# A nanobody against a putative Fis-like DNA-binding protein

The surface covered by this nanobody, on a bacterial putative Fis-like DNA-binding protein, was largely helical. Charged side chains surrounded a few hydrophobic ones, and a short polar loop offered exposed backbone.

Target sequence: MKDYIEKRLHDFIKRFKSSEGSNLYYALLREIEKPLLTMVLKETKGNQLEAAHILGLNRNTLRKKIKELNISLDNLK

Starting nanobody: QVQLVESGGGLVQTGDSLRLSCAASGRTDSILAMGWFRQAPGKERELVAAITWLAGNTYYADFAKGRFTISRDNAKNMLYLRMSSLKPEDTAVYYCAAASRYGSPLKEESYNYWGQGTQVTVSS

Predicted structure:
């Protein structure tokens, strides 16, 4: 598992270095955050209060991130 | 430094499917995200779908969800948009766009390279 994660990060960093980006930290966070939130929302079958609790976020913060990350709620059932 | 060429547009009927292609060339190793935008006559250009190169996350406009699929072929430097269940309101010029800087995939201003567009016309 550690080796797989490090390979993914290496590929991410290598691509970002070839780009014109200057915000690697936020780029990485956004790219990880979308699948993380999506998977937790699936586990709670779309229950955002329960998902927010698991994630350690308040309900309004989670709602904002769902909108900003374009997370589909239709396929969570 | 990045060139984008769209193809696959045309005239189709309501209910048909169509696949758009976008060939990227030049500094393609600098691309962090690509997307499809569309502009109908008299309307502002709007996002259809986007995909990030880093994690492969996909983003869709509400009208595209369930009907359109964005995909990429890294080996060929190709971006695709498969459109199904087409409606007359999908009639527009479709643009391929690429970003070499990280920003919101949903925002037009995040994209700094653009193709010339391909016309899609859906008849009743």
């Amino acid at each position: 598992m550690k080796d797989y994660i490090e390979k993914r990060l290496h590929d991410f960093i290598k691509r970002f270095k070839s780009s014109e980006g200057s915000n690697l930290y936020y780029a990485l966070l956004r790219e990880i955050e979308k699948p993380l939130l999506t998977m937790v929302l699936k586990e709670t079958k779309g229950n955002q209060l329960e998902a927010a609790h698991i994630l350690g976020l308040n309900r309004n913060t989670l709602r904002k991130k769902i909108k900003e990350l374009n997370i589909s709620l239709d396929n969570l059932k | 430094q990045v060139q984008l060429v769209e193809s696959g547009g045309g005239l189709v009927q309501t209910g048909d499917s169509l696949r758009l292609s976008c060939a990227a060339s030049g500094r393609t190793d600098s691309i962090l995200a690509m997307g499809w935008f569309r502009q109908a006559p008299g309307k502002e250009r709007e996002l259809v779908a986007a995909i990030t190169w880093l994690a492969g996350n996909t983003y869709y406009a509400d009208f595209a969800k369930g009907r359109f699929t964005i995909s990429r072929d890294n080996a060929k430097n190709m971006l695709y948009l498969r459109m199904s269940s087409l409606k007359p309101e999908d009639t527009a010029v479709y643009y391929c766009a690429a970003a070499s800087r990280y920003g919101s995939p949903l925002k037009e201003e995040s994209y700094n390279y653009w193709g010339q567009g391909t016309q899609v016309t859906v008849s009743s």

Residues are numbered sequentially along each chain, without antibody-specific numbering. All structures and binding outcomes were computed, and none was tested experimentally. Each step changed the nanobody's running best, and its changes were carried forward only if predicted binding improved.

## Step 1: Y59->H + S100->F + L106->P

Predicted affinity following these changes decreased sharply from that of the starting design. Binder Y59 had rested against target K34, L69 and N70, L106 against N70, and S100 had hydrogen-bonded to target E20. The variant could not be placed reliably, so its contacts were unknown.

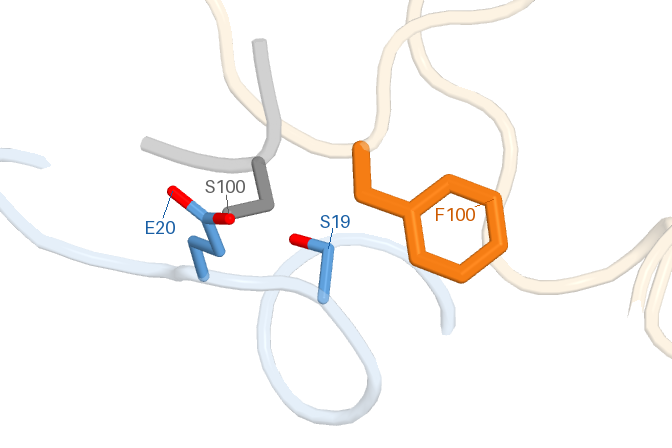
S100->F near target S19 and E20, with the old side chain gray, the new one orange and target residues blue. The close-ups each come from a single predicted structure, whose polar contacts are dashed; the text counts only contacts that most of the models share.

## Step 2: D29->N + Y59->K + Y102->L

The computed verdict was greatly reduced binding. Binder D29 had contacted target R15 and S18, while Y102 had lain against A27 and R30 and hydrogen-bonded to E31. No dependable pose emerged, though a lysine at 59 might have been repelled by target K34.

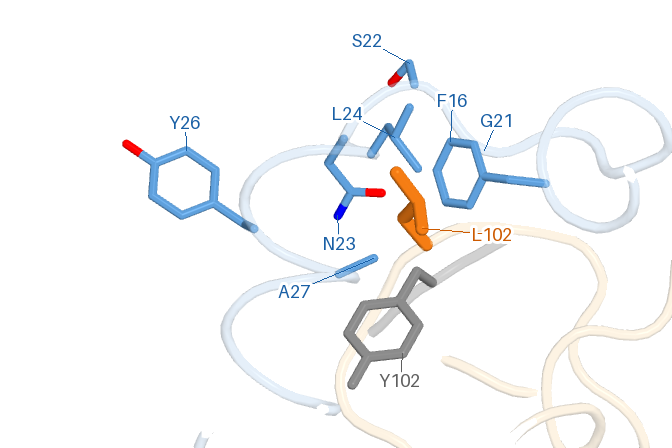
Y102->L, overlaid on the earlier pose, near target F16, N23 and A27.

## Step 3: S30->N + M34->Q + L54->W

The modelled interaction gained strength, and this variant became the running best. In CDR2, L54 had touched target F12, R15 and E31. The larger tryptophan packed against R8, F12, L28, E31 and I32 and hydrogen-bonded with R8. Binder N30 settled against target S18 and S19, while Q34 made no lasting contact. Fuller coverage of the hydrophobic patch was a plausible, though not isolated, cause.

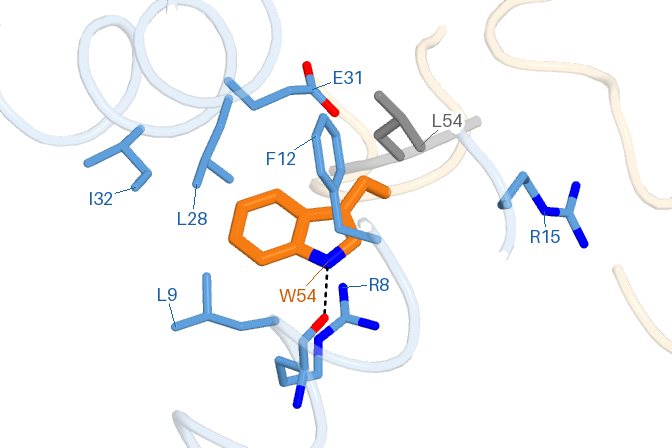
L54->W among target R8, F12, L28, E31 and I32.

## Step 4: A55->L + N57->E + Y102->I

With these changes, binding would probably be compromised. Binder positions 55 and 57 both lost their hydrogen bonds to target E31, and I102 no longer reached R30. Glutamate 57 touched target K34 and P35, but it could not replace asparagine as a donor to an acidic partner.

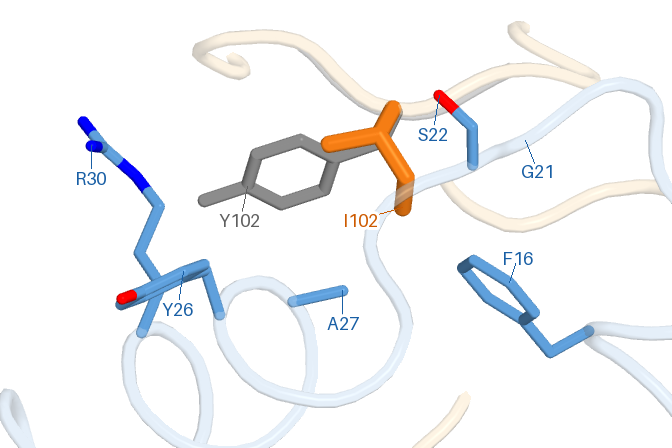
Y102->I beside target F16, A27 and R30.

## Step 5: R101->K + Y102->G + E109->S

Predicted affinity stood far above that of the running best, and all three changes were kept. In CDR3, Y102 had packed against target F16, A27 and R30. Without the ring, the backbone at 102 hydrogen-bonded to R30, and binder S100 gained a backbone bond to target G21. K101 only grazed E20, on which arginine had rested, and position 109 stayed out of steady contact. Glycine may have let the loop lie closer to the target.

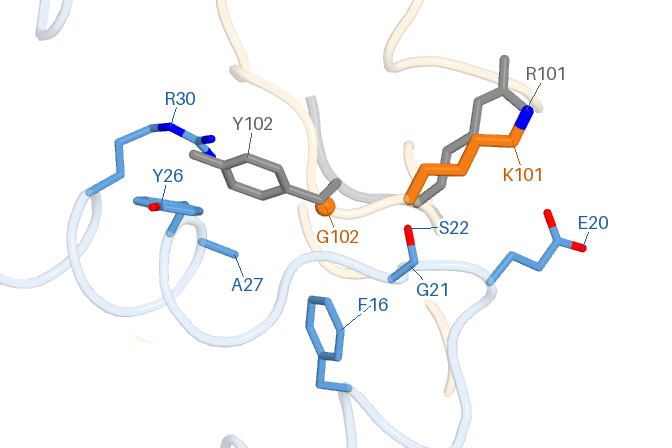
Y102->G and R101->K near target F16, E20, G21 and R30.

## Step 6: W54->L + G102->Y

Bearing these two reversions, the binder was predicted to bind much less strongly. Leucine reached only target F12 and E31. Tyrosine again covered A27 and R30, but backbone bonds from binder positions 100, 102 and 103 to target G21 and R30 disappeared. At least one of W54 and G102 therefore appeared important.

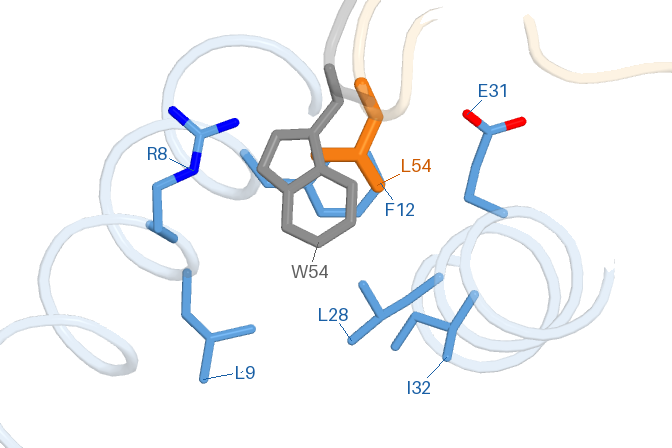
W54->L facing target R8, F12, L28, E31 and I32.

## Step 7: T52->K + T58->K + G102->W

Computed affinity fell steeply. Binder T52 had hydrogen-bonded to target E31, and the backbones of T58 and G102 to K34 and R30. The variant found no trustworthy binding mode, perhaps because three small residues at the interface had become large ones.

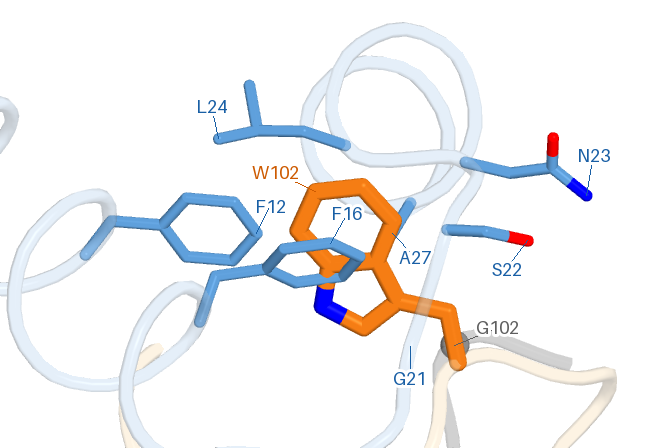
G102->W, overlaid on the earlier pose, near target F12, F16, N23 and A27.

## Step 8: N30->H + G102->W

The prediction was for much weaker binding. Binder H30 added target S18 to the existing S19 contact, and W102 spread over F16, A27, R30 and E31. Yet the CDR3 backbone bonds to G21 and R30 vanished, as with tyrosine, suggesting that extra packing here was a poor exchange for them.

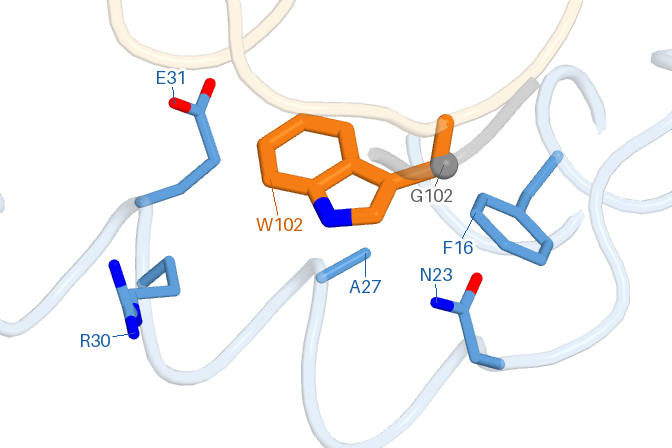
G102->W against target F16, A27, R30 and E31.

## Step 9: N30->S + S110->E

This variant's predicted interaction strengthened, making it the running best. The restored S30 merely brushed target S19, where asparagine had packed, and neither residue at 110 held a steady contact. Binder Y113 gained a hydrogen bond to target E20, but the changed residues' own contacts did not explain the improvement.

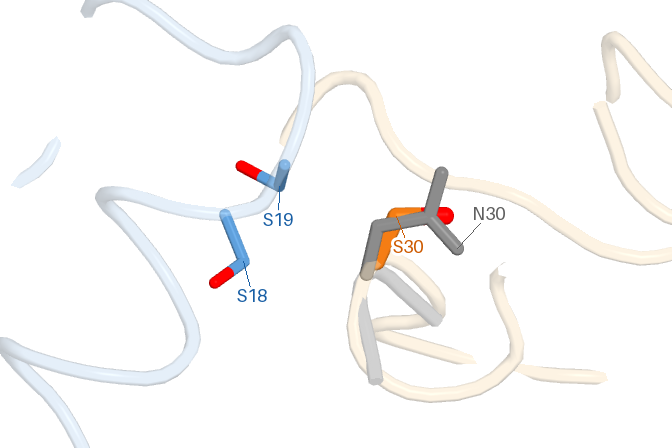
N30->S beside target S18 and S19.

## Step 10: L32->F + W54->A + G102->Y

Binding would probably be severely impaired by this combination. Binder L32 had nestled against target R15, F16 and S19, and G102 had been bonding to both N23 and R30. The resulting pose was uncertain, but alanine was presumably too short to cover the patch beneath W54.

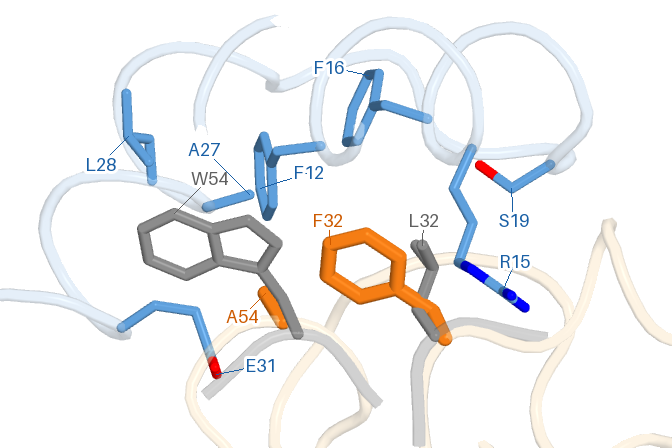
W54->A and L32->F near target F12, R15, F16 and L28.

## Step 11: R27->K + Y59->H + P105->A

Modelled affinity lay far below that of the running best. Binder K27 lost arginine's hydrogen bond to the target S18 backbone. H59 hydrogen-bonded to K34 but gave up L69 and N70. Alanine lost proline's faint contact with R30, and G102 released N23 and R30, possibly because CDR3 had become more flexible.

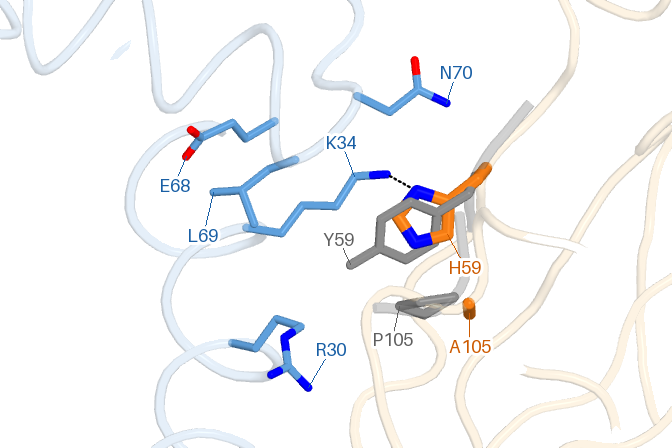
Y59->H and P105->A near target R30, K34, L69 and N70.

## Step 12: L32->F + W54->F + S104->N

So changed, the binder was expected to hold the target far less tightly. Binder F32 added a contact with target F12, and position 104 still only skimmed R30. F54 kept much of tryptophan's packing but missed I32 and, lacking a ring NH, the bond to the R8 backbone. Hydrogen bonds from binder T28, N57 and S100 also went, hinting at a wider shift.

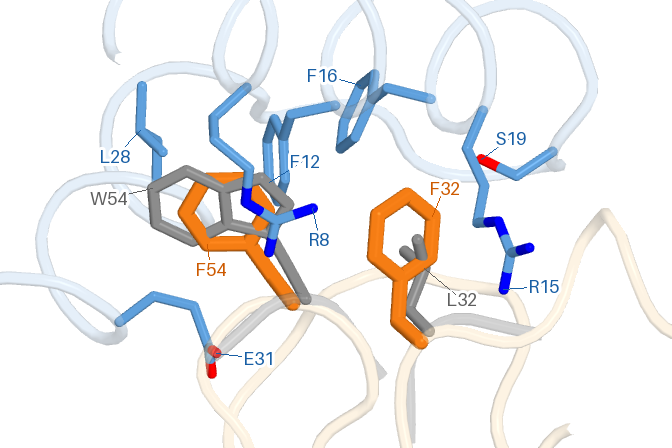
W54->F and L32->F among target R8, F12, R15, F16 and L28.

## Step 13: T52->I + S100->T + K101->S

Predicted affinity dropped markedly, and no pose was convincing. Isoleucine lacked the hydroxyl that binder T52 had offered target E31. Threonine added a branch where S100 had paired with the E20 and G21 backbone, while K101 had only brushed that target loop. The responsible change could not be identified.

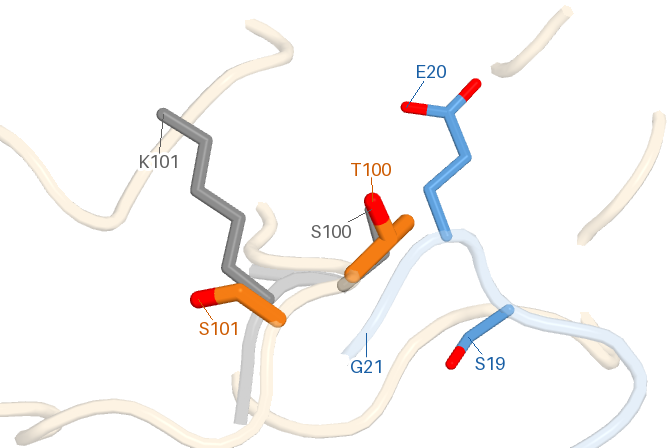
S100->T and K101->S beside target S19, E20 and G21.

## Step 14: S30->W + T52->V + G102->Y

The computed verdict was a large loss of binding, with the variant's position left unresolved. Binder S30 had lain loosely beside target S18 and S19. Valine kept the shape of T52 without its hydroxyl for E31, and tyrosine may again have lifted CDR3 away from R30.

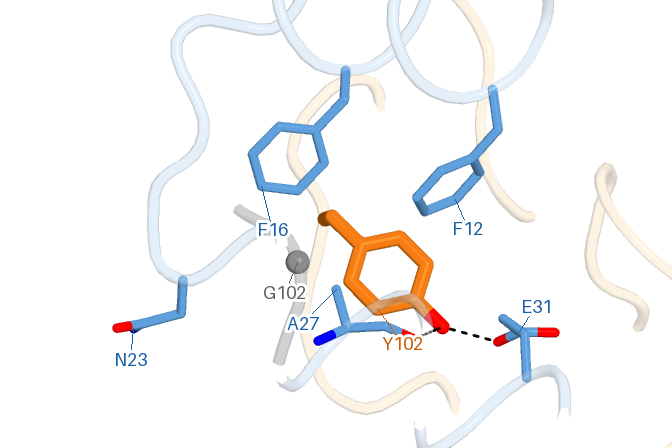
G102->Y near target F16, N23, A27 and E31.

## Step 15: W54->S + G102->N

The modelled interaction lost much of its strength, and no reliable complex was obtained. Serine offered little to target F12, L28 and I32, which W54 had covered. Even asparagine might have hindered the backbone approach of position 102 to N23 and R30, but the two effects were inseparable.

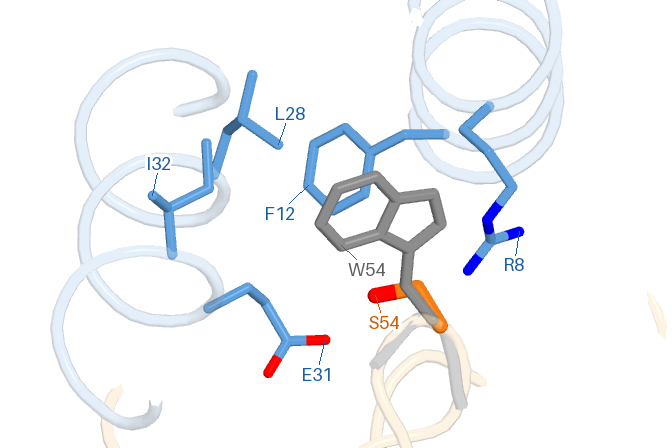
W54->S, overlaid on the earlier pose, facing target F12, L28 and I32.

## Step 16: R27->F + Y59->L + S100->E

These changes would probably weaken binding greatly. Binder F27 lost the bond to target S18, and L59 kept only N70 of tyrosine's partners. E100 retained its backbone pairing and added a bond to S19, but brought a negative charge close to target E20. Binder Y113 lost its bond to that same glutamate.

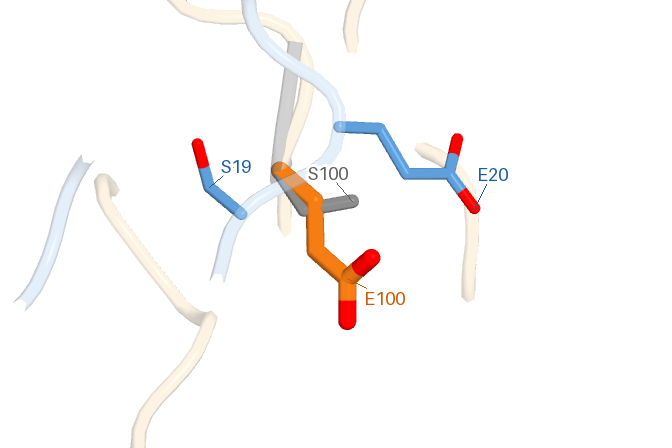
E100 from the change S100->E, beside target S19 and E20.

## Step 17: T28->Q + T52->S + G103->D

Predicted affinity stood below that of the running best. Binder Q28 and D103 preserved the backbone bonds to target R15 and R30. S52 still hydrogen-bonded to E31 but, without threonine's methyl group, no longer packed against it. This and the loss of binder Y113's bond to E20 may have contributed.

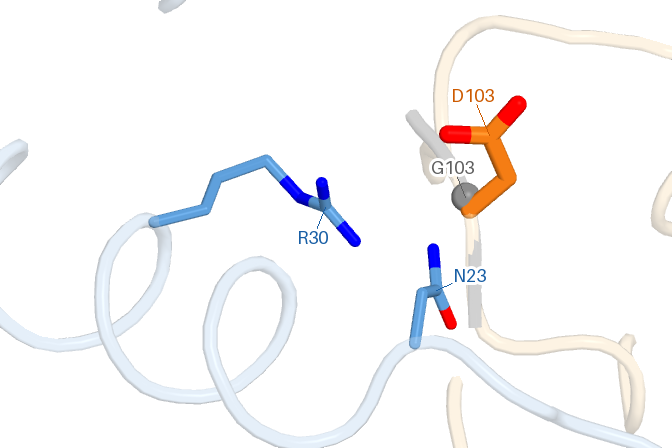
G103->D near target N23 and R30.

## The final design

The best design came from step 9 and carried M34->Q + L54->W + R101->K + Y102->G + E109->S + S110->E. Its interface was modelled with confidence, and its predicted binding far exceeded that of the start.

Final sequence: QVQLVESGGGLVQTGDSLRLSCAASGRTDSILAQGWFRQAPGKERELVAAITWWAGNTYYADFAKGRFTISRDNAKNMLYLRMSSLKPEDTAVYYCAAASKGGSPLKESEYNYWGQGTQVTVSS

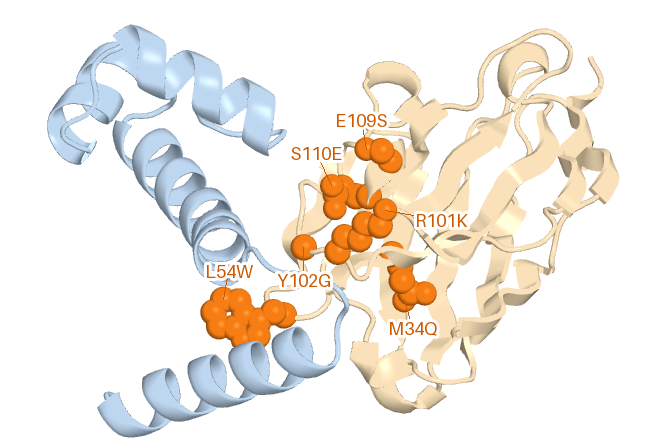
The whole final complex, with the target pale blue, the binder pale orange and side chains differing from the start as orange spheres.

## What the target wanted from a binder

The predictions favored tryptophan at binder position 54, covering target F12, L28 and I32 and bonding to R8. They also favored small residues in CDR3, with S100, G102 and G103 presenting backbone to target E20, G21, N23 and R30.

Around these, the preferred design kept neutral hydrogen-bond donors at 52 and 57 for target E31, and tyrosine at 59 across K34, L69 and N70. Binder R27 reached the target S18 backbone, L32 packed beside F16, and the CDR1 backbone held R15. Binder N112 and Y113 bonded to target E20.

The predictions argued against shrinking W54, adding a side chain at 102, removing the hydroxyl at 52, or placing acids beside target E20 and E31. Because changes always came in groups, these preferences were inferences, strongest for positions 54 and 102.